# Designing a minibinder for an Acinetobacter DUF1311 protein

How can a small protein cover a surface where greasy and aromatic side chains lie among charged ones? It must shield the nonpolar parts from water without leaving buried polar groups unpaired. Here a 70-residue helical minibinder faces that problem on a largely helical site of a DUF1311 domain-containing protein from Acinetobacter.

Target sequence: MKLNQILVVVFCVVMQQGHAAMPERYLNAVDKISKQYSEQMKTFLRSLNPKQTGFNDAQKAQYCGMIDQYIDHMYAVTEKYRGDLPLSYARLTKQDLIQQVLASKEMQLVKAYNIECTFN

Starting binder: MSEEQERRLRYLERAKRKMEREADEIMEEVKKNGPTPESARKMLKAAEDAGGGIPLDLEVLIYRAIRAPQ

A model of the two together, with the target as the first chain:
Amino acid sequence: MKLNQILVVVFCVVMQQGHAAMPERYLNAVDKISKQYSEQMKTFLRSLNPKQTGFNDAQKAQYCGMIDQYIDHMYAVTEKYRGDLPLSYARLTKQDLIQQVLASKEMQLVKAYNIECTFN
Amino acid sequence: MSEEQERRLRYLERAKRKMEREADEIMEEVKKNGPTPESARKMLKAAEDAGGGIPLDLEVLIYRAIRAPQ
């Protein structure tokens, strides 16, 4: 096998192994972003008056703002690692992410309490 | 995907199902009786316990996408 053929084989193997290894870094970043959001949301919800039956306008804005920030962080990390993700997932747009959030059970539940978020 | 990541996916799937059952129970109560102070407290408690349901939905989607064959 000529030297050029050896370099091509090594390059292809390294590229394949690199793509397989990069999903772990992405998942770790996703987990960290999700944990930070969940702790922030818990702190917010625990700060509410235990007798209140809904959110005032400032609380709605804070609630929706935390979700908007979460979406921004998740999209940013997806962009960072996009070249290393499976092709079907690598085409995810920010709007696809927003629609997934809006379709969640949580968004359906809070709508019954007049909380509707708009995300950009 | 590693064995550790498979265990995390199973955990996320269980946590997501638990959250969805709790949300469905609250929604049925709201449909039957309308929003009440009690159902609002249940909603706030469920959201607190889950740390918001949004990460469960997205992480399950992401983990499944990474696991799926090409």
């Amino acid at each position: 096998m000529k030297l050029n053929q050896i370099l091509v084989v090594v390059f292809c193997v390294v590229m394949q192994q690199g793509h397989a290894a990069m999903p772990e870094r992405y998942l770790n970043a996703v987990d960290k972003i999700s944990k930070q959001y969940s702790e922030q949301m818990k702190t917010f919800l625990r700060s509410l008056n235990p007798k209140q039956t809904g959110f005032n306008d400032a609380q709605k804005a804070q609630y929706c703002g935390m979700i908007d920030q979460y979406i921004d962080h998740m999209y940013a990390v997806t962009e960072k690692y996009r070249g290393d993700l499976p092709l079907s997932y690598a085409r995810l747009t920010k709007q696809d992410l927003i629609q997934q959030v809006l379709a969640s059970k949580e968004m359906q539940l809070v709508k019954a309490y007049n909380i509707e978020c708009t995300f950009n | 995907m590693s064995e550790e990541q498979e265990r995390r996916l199973r955990y996320l799937e269980r946590a997501k199902r638990k959250m969805e059952r709790e949300a469905d129970e609250i929604m049925e109560e709201v449909k039957k009786n309308g929003p009440t102070p009690e159902s609002a407290r249940k909603m706030l408690k469920a959201a607190e316990d889950a740390g918001g349901g949004i990460p469960l939905d997205l992480e399950v989607l992401i983990y499944r996408a990474i696991r799926a064959p090409q």

Every structure and binding outcome here is computed, not measured. Each variant is made from the baseline, the best design so far, and compared with it. Residues belong to the binder unless marked as the target's.

## 1. R8V

Is R8V, in helix 1, a predicted improvement over the baseline?

Result: No, it is a large step backward. R8 forms a salt bridge with target D31, which short, uncharged valine cannot replace. That loss is a plausible cause, but the variant cannot be placed reliably on the target.

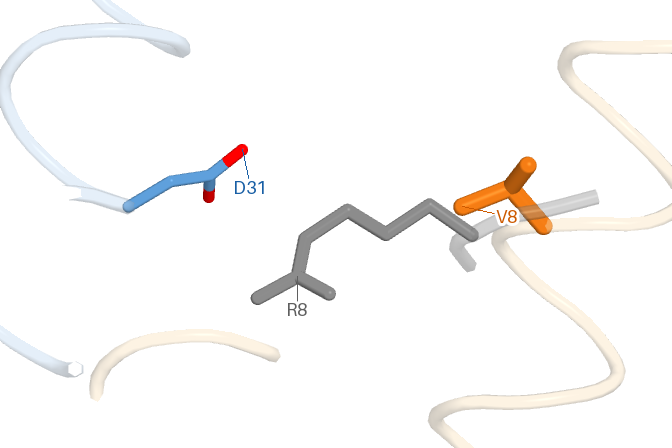
R8V near target D31, with the variant overlaid on the earlier pose, the old side chain gray, the new one orange and the target blue. Throughout, dashed lines are the polar contacts of just the one model drawn; the text counts only contacts that most of the models share.

## 2. P55L

Will the target be bound less tightly after P55L, in helix 3?

Result: Yes, much less tightly, the prediction says. P55 nestles against target S34, Y37 and Y70, whereas leucine loses target Y70. The compact proline ring seems to fit this spot better than a branched chain.

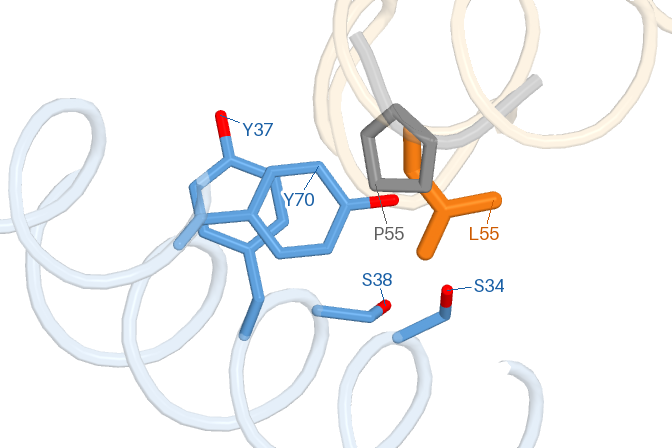
P55L beside target S34, Y37, S38 and Y70.

## 3. R41A/Y63L

Is R41A/Y63L a gain or a loss for predicted binding?

Result: Seemingly a loss. In helix 3, Y63 rests on target L27 and hydrogen-bonds to target D31, while leucine only grazes the former. In helix 2, alanine gives up R41's faint contact with target P50. Either edit could be responsible.

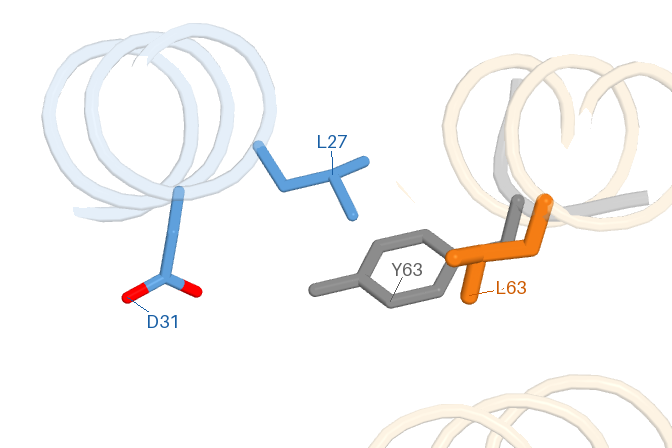
Y63L beside target L27 and D31.

## 4. D49Q/G53K

Does D49Q/G53K improve modelled binding?

Result: No, it is far worse. At the start of helix 3, the backbones of G53 and I54 hydrogen-bond to target E106. Lysine touches that glutamate, but both bonds disappear. This probably matters more than D49Q in helix 2, which removes only a marginal contact with target K42.

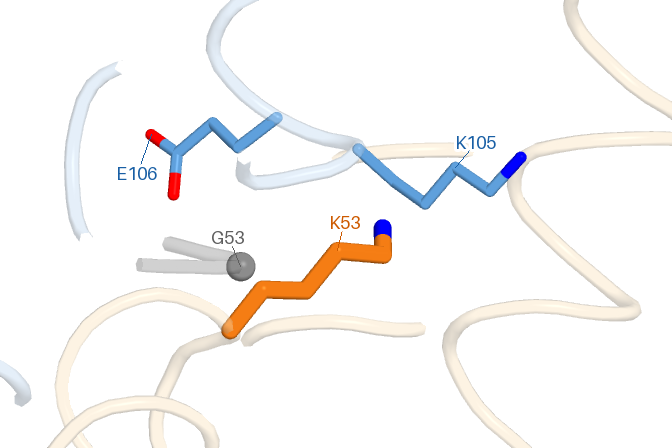
G53K beside target K105 and E106.

## 5. M43V/Y63W

Is M43V/Y63W expected to improve on the baseline?

Result: No, it is a big step backward. In helix 2, valine still meets target L109 and Y113, though it has less reach than methionine. Tryptophan keeps target L27 but loses the hydrogen bond to target D31. These modest changes do not clearly explain so large a drop.

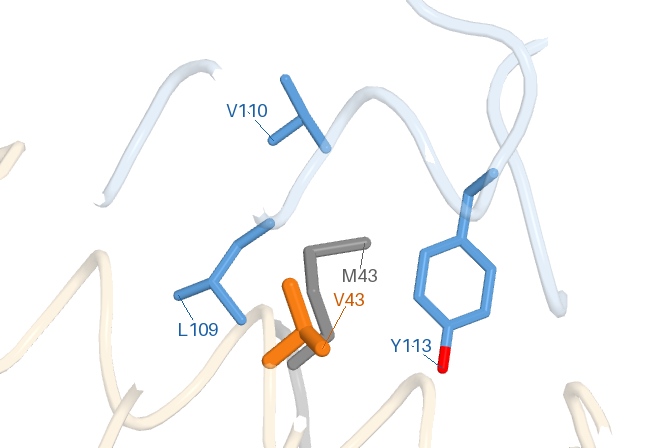
M43V beside target L109, V110 and Y113.

## 6. P55L/E59R

Will predicted binding weaken after P55L/E59R?

Result: Yes, greatly. In helix 3, arginine turns E59's like-charge encounter with target D31 into a salt bridge, while leucine loses proline's contact with target S34. P55L already fares badly alone, so it may mask any benefit from the charge pair.

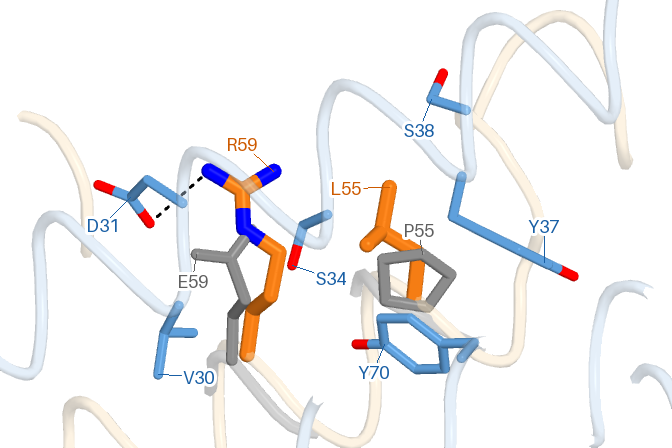
P55L/E59R among target V30, D31, S34, Y37, S38 and Y70.

## 7. D57A

Would you call D57A, in helix 3, a gain or a loss?

Result: Seemingly neither; the prediction is a wash. D57 only skims target S104 and K105, and alanine still brushes the serine. The carboxylate appears to contribute little here, and the baseline stays unchanged.

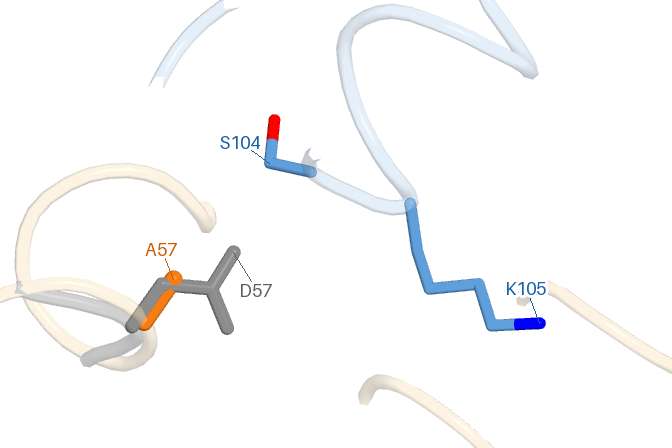
D57A beside target S104 and K105.

## 8. L44A/P69Q

Does L44A/P69Q make the binder hold the target better?

Result: Yes, predicted binding goes up. In helix 2, alanine gives up leucine's contact with target F55. At the end of helix 3, glutamine reaches target P86, where proline had no lasting partner. Neither edit is tested alone, and both enter the baseline.

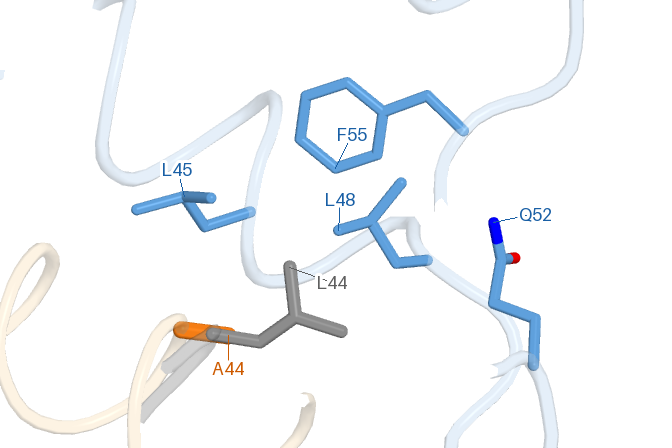
L44A near target L45, L48, Q52 and F55.

## 9. M19F

Is M19F, in helix 1, an improvement over the baseline?

Result: Yes, a predicted improvement. Methionine meets only target K105, whereas phenylalanine spans target K105, E106 and L109. Its broad ring probably covers both the leucine and the hydrocarbon stems of the charged residues. A23 also gains contact with target L109. M19F is carried forward.

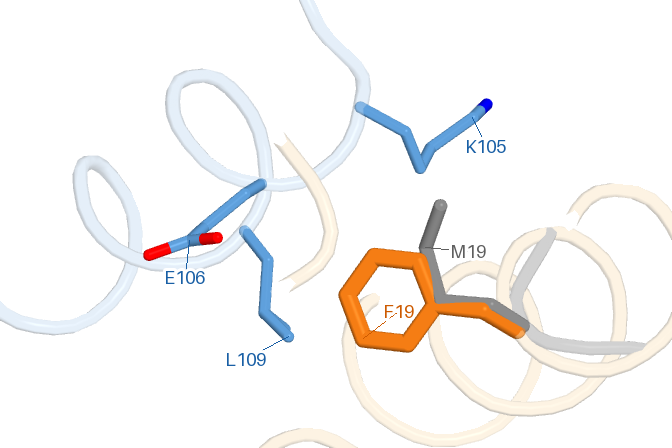
M19F beside target K105, E106 and L109.

## 10. G52S/I62K

Will the target be held less tightly after G52S/I62K?

Result: Yes, far less tightly in the model. I62, in helix 3, lies against target Y26, V30 and Y89, and lysine retains only the last. A charge probably suits this nonpolar patch poorly, though serine may also disturb the loop before helix 3.

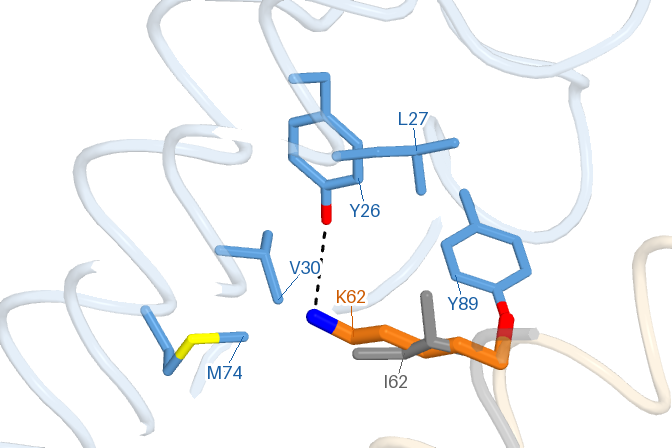
I62K among target Y26, L27, V30, M74 and Y89.

## 11. P35N/P55H

Is P35N/P55H a computed gain or loss?

Result: Seemingly neither, so the baseline stands. In the first loop, asparagine keeps target Y113 and adds a hydrogen bond to the backbone of target A112. Histidine keeps target Y37 and Y70 and hydrogen-bonds to target S38. Proline 55 is thus replaceable, at least in this pairing.

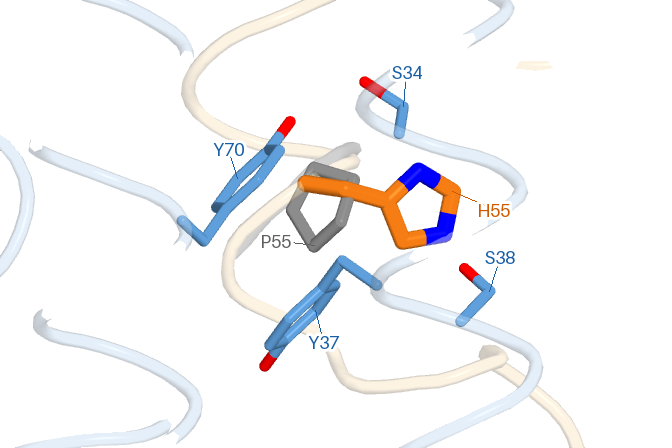
P55H beside target S34, Y37, S38 and Y70.

## 12. G51S

Does G51S, in the second loop, strengthen binding?

Result: No, it is predicted to bind worse. Serine hydrogen-bonds to target S38, as glycine's backbone did, but F19 loses target K105 and L109, and M43 loses target F55. Making room for even a small side chain may unsettle distant packing.

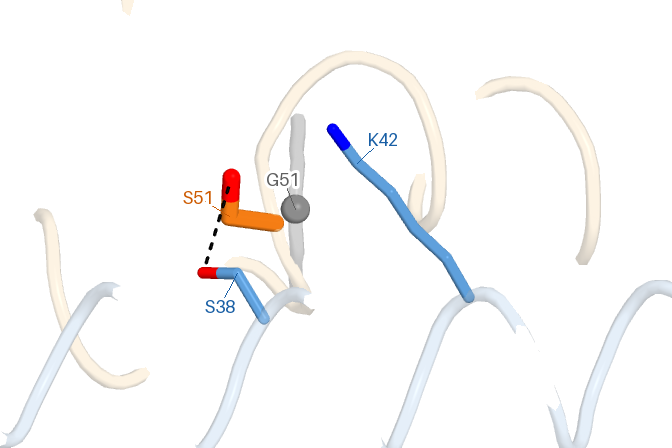
G51S beside target S38 and K42.

## 13. L58F

Is L58F, in helix 3, a modelled improvement?

Result: No, it is on par and is not kept. Leucine contacts target Y70, L97 and V101, while phenylalanine contacts target V30, M74, Y89 and L97. The larger ring seems to trade one set of nonpolar partners for another.

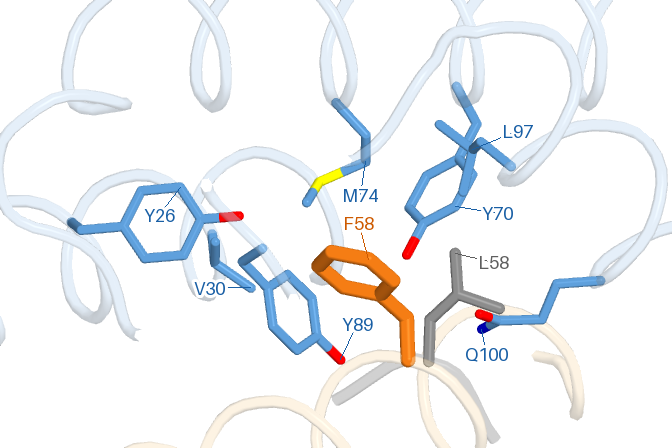
L58F among target V30, Y70, M74, Y89 and L97.

## 14. F19D/E59D

Will binding be looser after F19D/E59D?

Result: Yes, it is expected to be much looser. D19 loses the ring's hold on target K105, E106 and L109, and the binder shifts position. D59 keeps a hydrogen bond to target S34 but no longer reaches target V30. Given the benefit of M19F, losing the ring is the likelier cause.

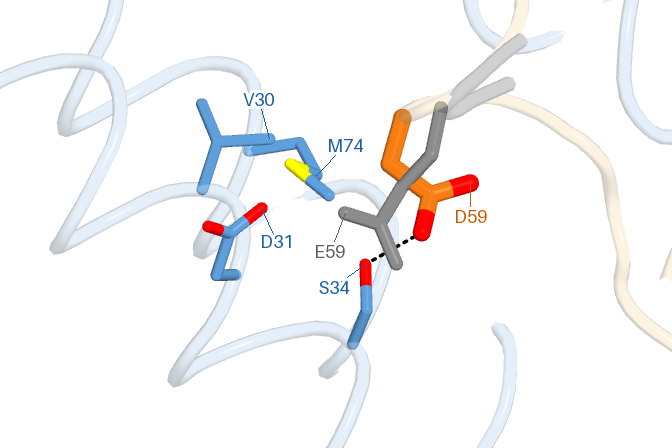
E59D near target V30, D31, S34 and M74.

## 15. L61Y/Y63E

In your view, is L61Y/Y63E a gain or a loss?

Result: Seemingly a large loss in predicted binding. In helix 3, tyrosine settles against target L92 and Q100, where leucine made only glancing contacts. E63 loses the hydrogen bond to target D31 and most of its contact with target L27. An acid may be unwelcome there, but the edits are not separated.

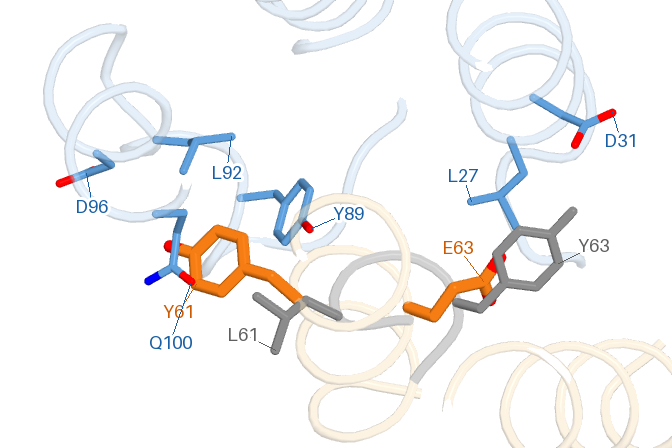
L61Y/Y63E among target L27, D31, Y89, L92, D96 and Q100.

## 16. E48Q/Y63V

Does E48Q/Y63V raise computed affinity?

Result: No, it stays about the same, and the baseline holds. In helix 2, glutamine loses the salt bridge to target R46 but lies against target K42 and L45. Valine loses the hydrogen bond to target D31. Neither polar link appears essential, which cautions against blaming earlier losses on position 63 alone.

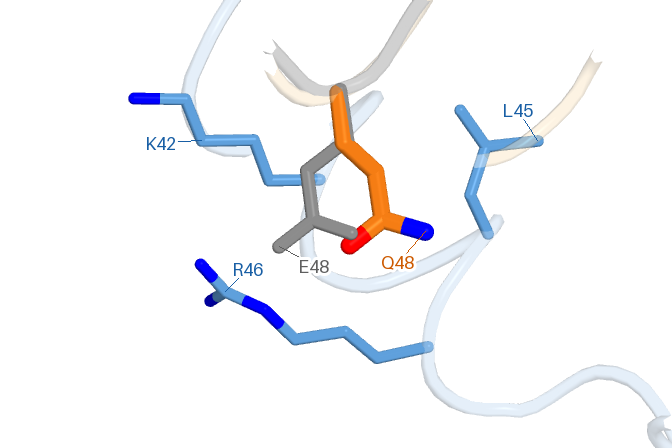
E48Q beside target K42, L45 and R46.

## 17. G51Y/G52K

Is G51Y/G52K a predicted step forward?

Result: No, it is a long step backward. G51's backbone bonds to target S38, and G52 sits lightly against target Y37, M41 and E106. Bulky replacements may crowd this loop, although the variant's placement is too uncertain to reveal its contacts.

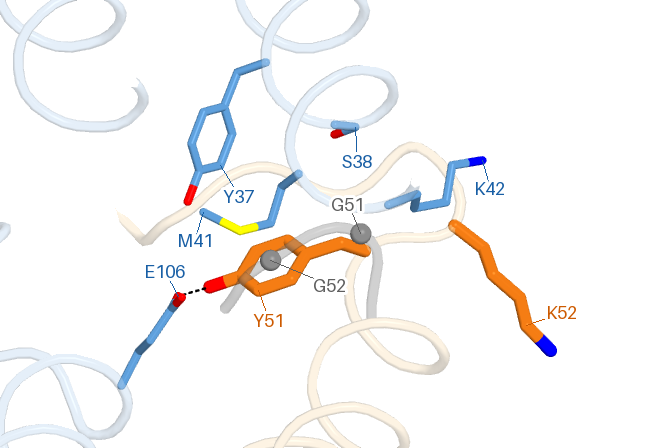
G51Y/G52K near target Y37, S38, M41, K42 and E106.

## 18. F19Y/I54F

Will the target be bound less tightly after F19Y/I54F?

Result: Yes, far less tightly by prediction. F54 keeps isoleucine's partners and adds target Y37, but loses the backbone hydrogen bond to target E106. Y19 loses target L109 and only brushes target K105 and E106. Either the extra bulk or the added hydroxyl could spoil the fit.

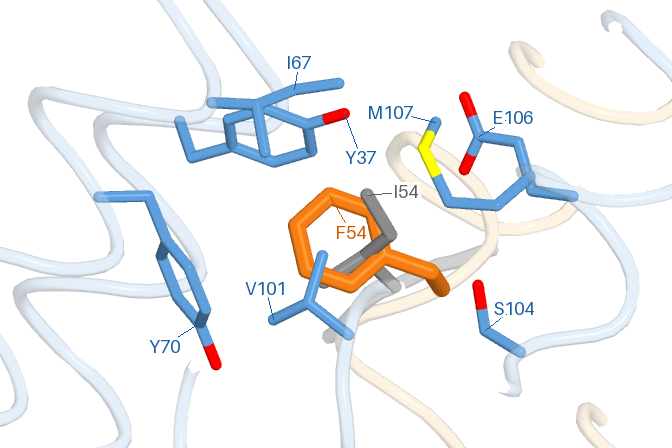
I54F among target Y37, I67, Y70, V101 and E106.

## 19. A47I/I62M

Would you judge A47I/I62M a gain or a loss?

Result: Seemingly a gain in modelled binding. In helix 2, alanine scarcely reaches target L45, whereas isoleucine engages target M41, L45, E106 and L109. M62 keeps target Y26, V30 and Y89, adding contact with target L27 and a backbone hydrogen bond to target Y89. Both edits plausibly fill spare room, and both are kept.

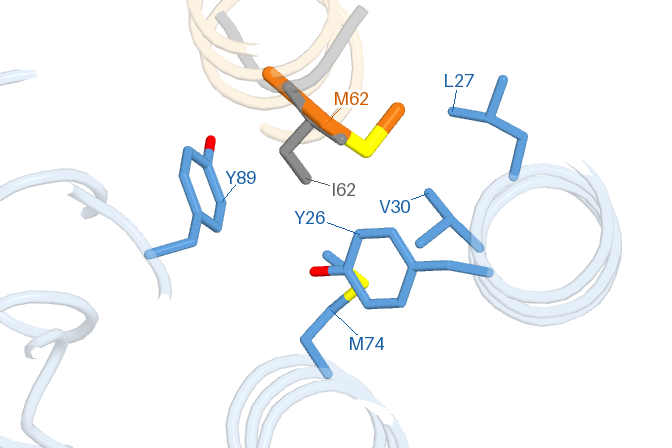
I62M among target Y26, L27, V30, M74 and Y89.

## What this target wants

The best design carries M19F/L44A/A47I/I62M/P69Q. It is predicted to bind far better than the start, with a confidently modelled interface.

Final binder: MSEEQERRLRYLERAKRKFEREADEIMEEVKKNGPTPESARKMAKAIEDAGGGIPLDLEVLMYRAIRAQQ

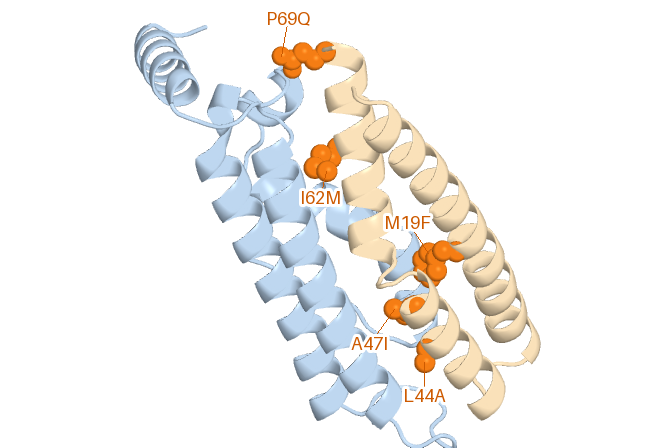
The final complex, with the target pale blue, the binder pale orange and side chains that differ from the start as orange spheres.

The predictions favor well-fitted nonpolar side chains on two patches. Around target L109, they favor phenylalanine at 19, accompanied by M43 and I47. Along helix 3, I54, P55 and L58 gather around target Y70, while methionine at 62 covers target Y26, L27, V30 and Y89. Position 58 accepts leucine or phenylalanine. Of the retained edits, only M19F is supported in isolation.

Among polar contacts, the predictions favor keeping arginine at 8 opposite target D31, and glycines at 51 to 53, where the backbone approaches target S38 and E106. The acid at 57 and the salt bridge from 48 look more negotiable.

They disfavor valine at 8, leucine at 55 and even serine at 51. On the less certain evidence of paired edits, they also argue against aspartate or tyrosine at 19, lysine at 62, and added bulk anywhere from 51 to 54.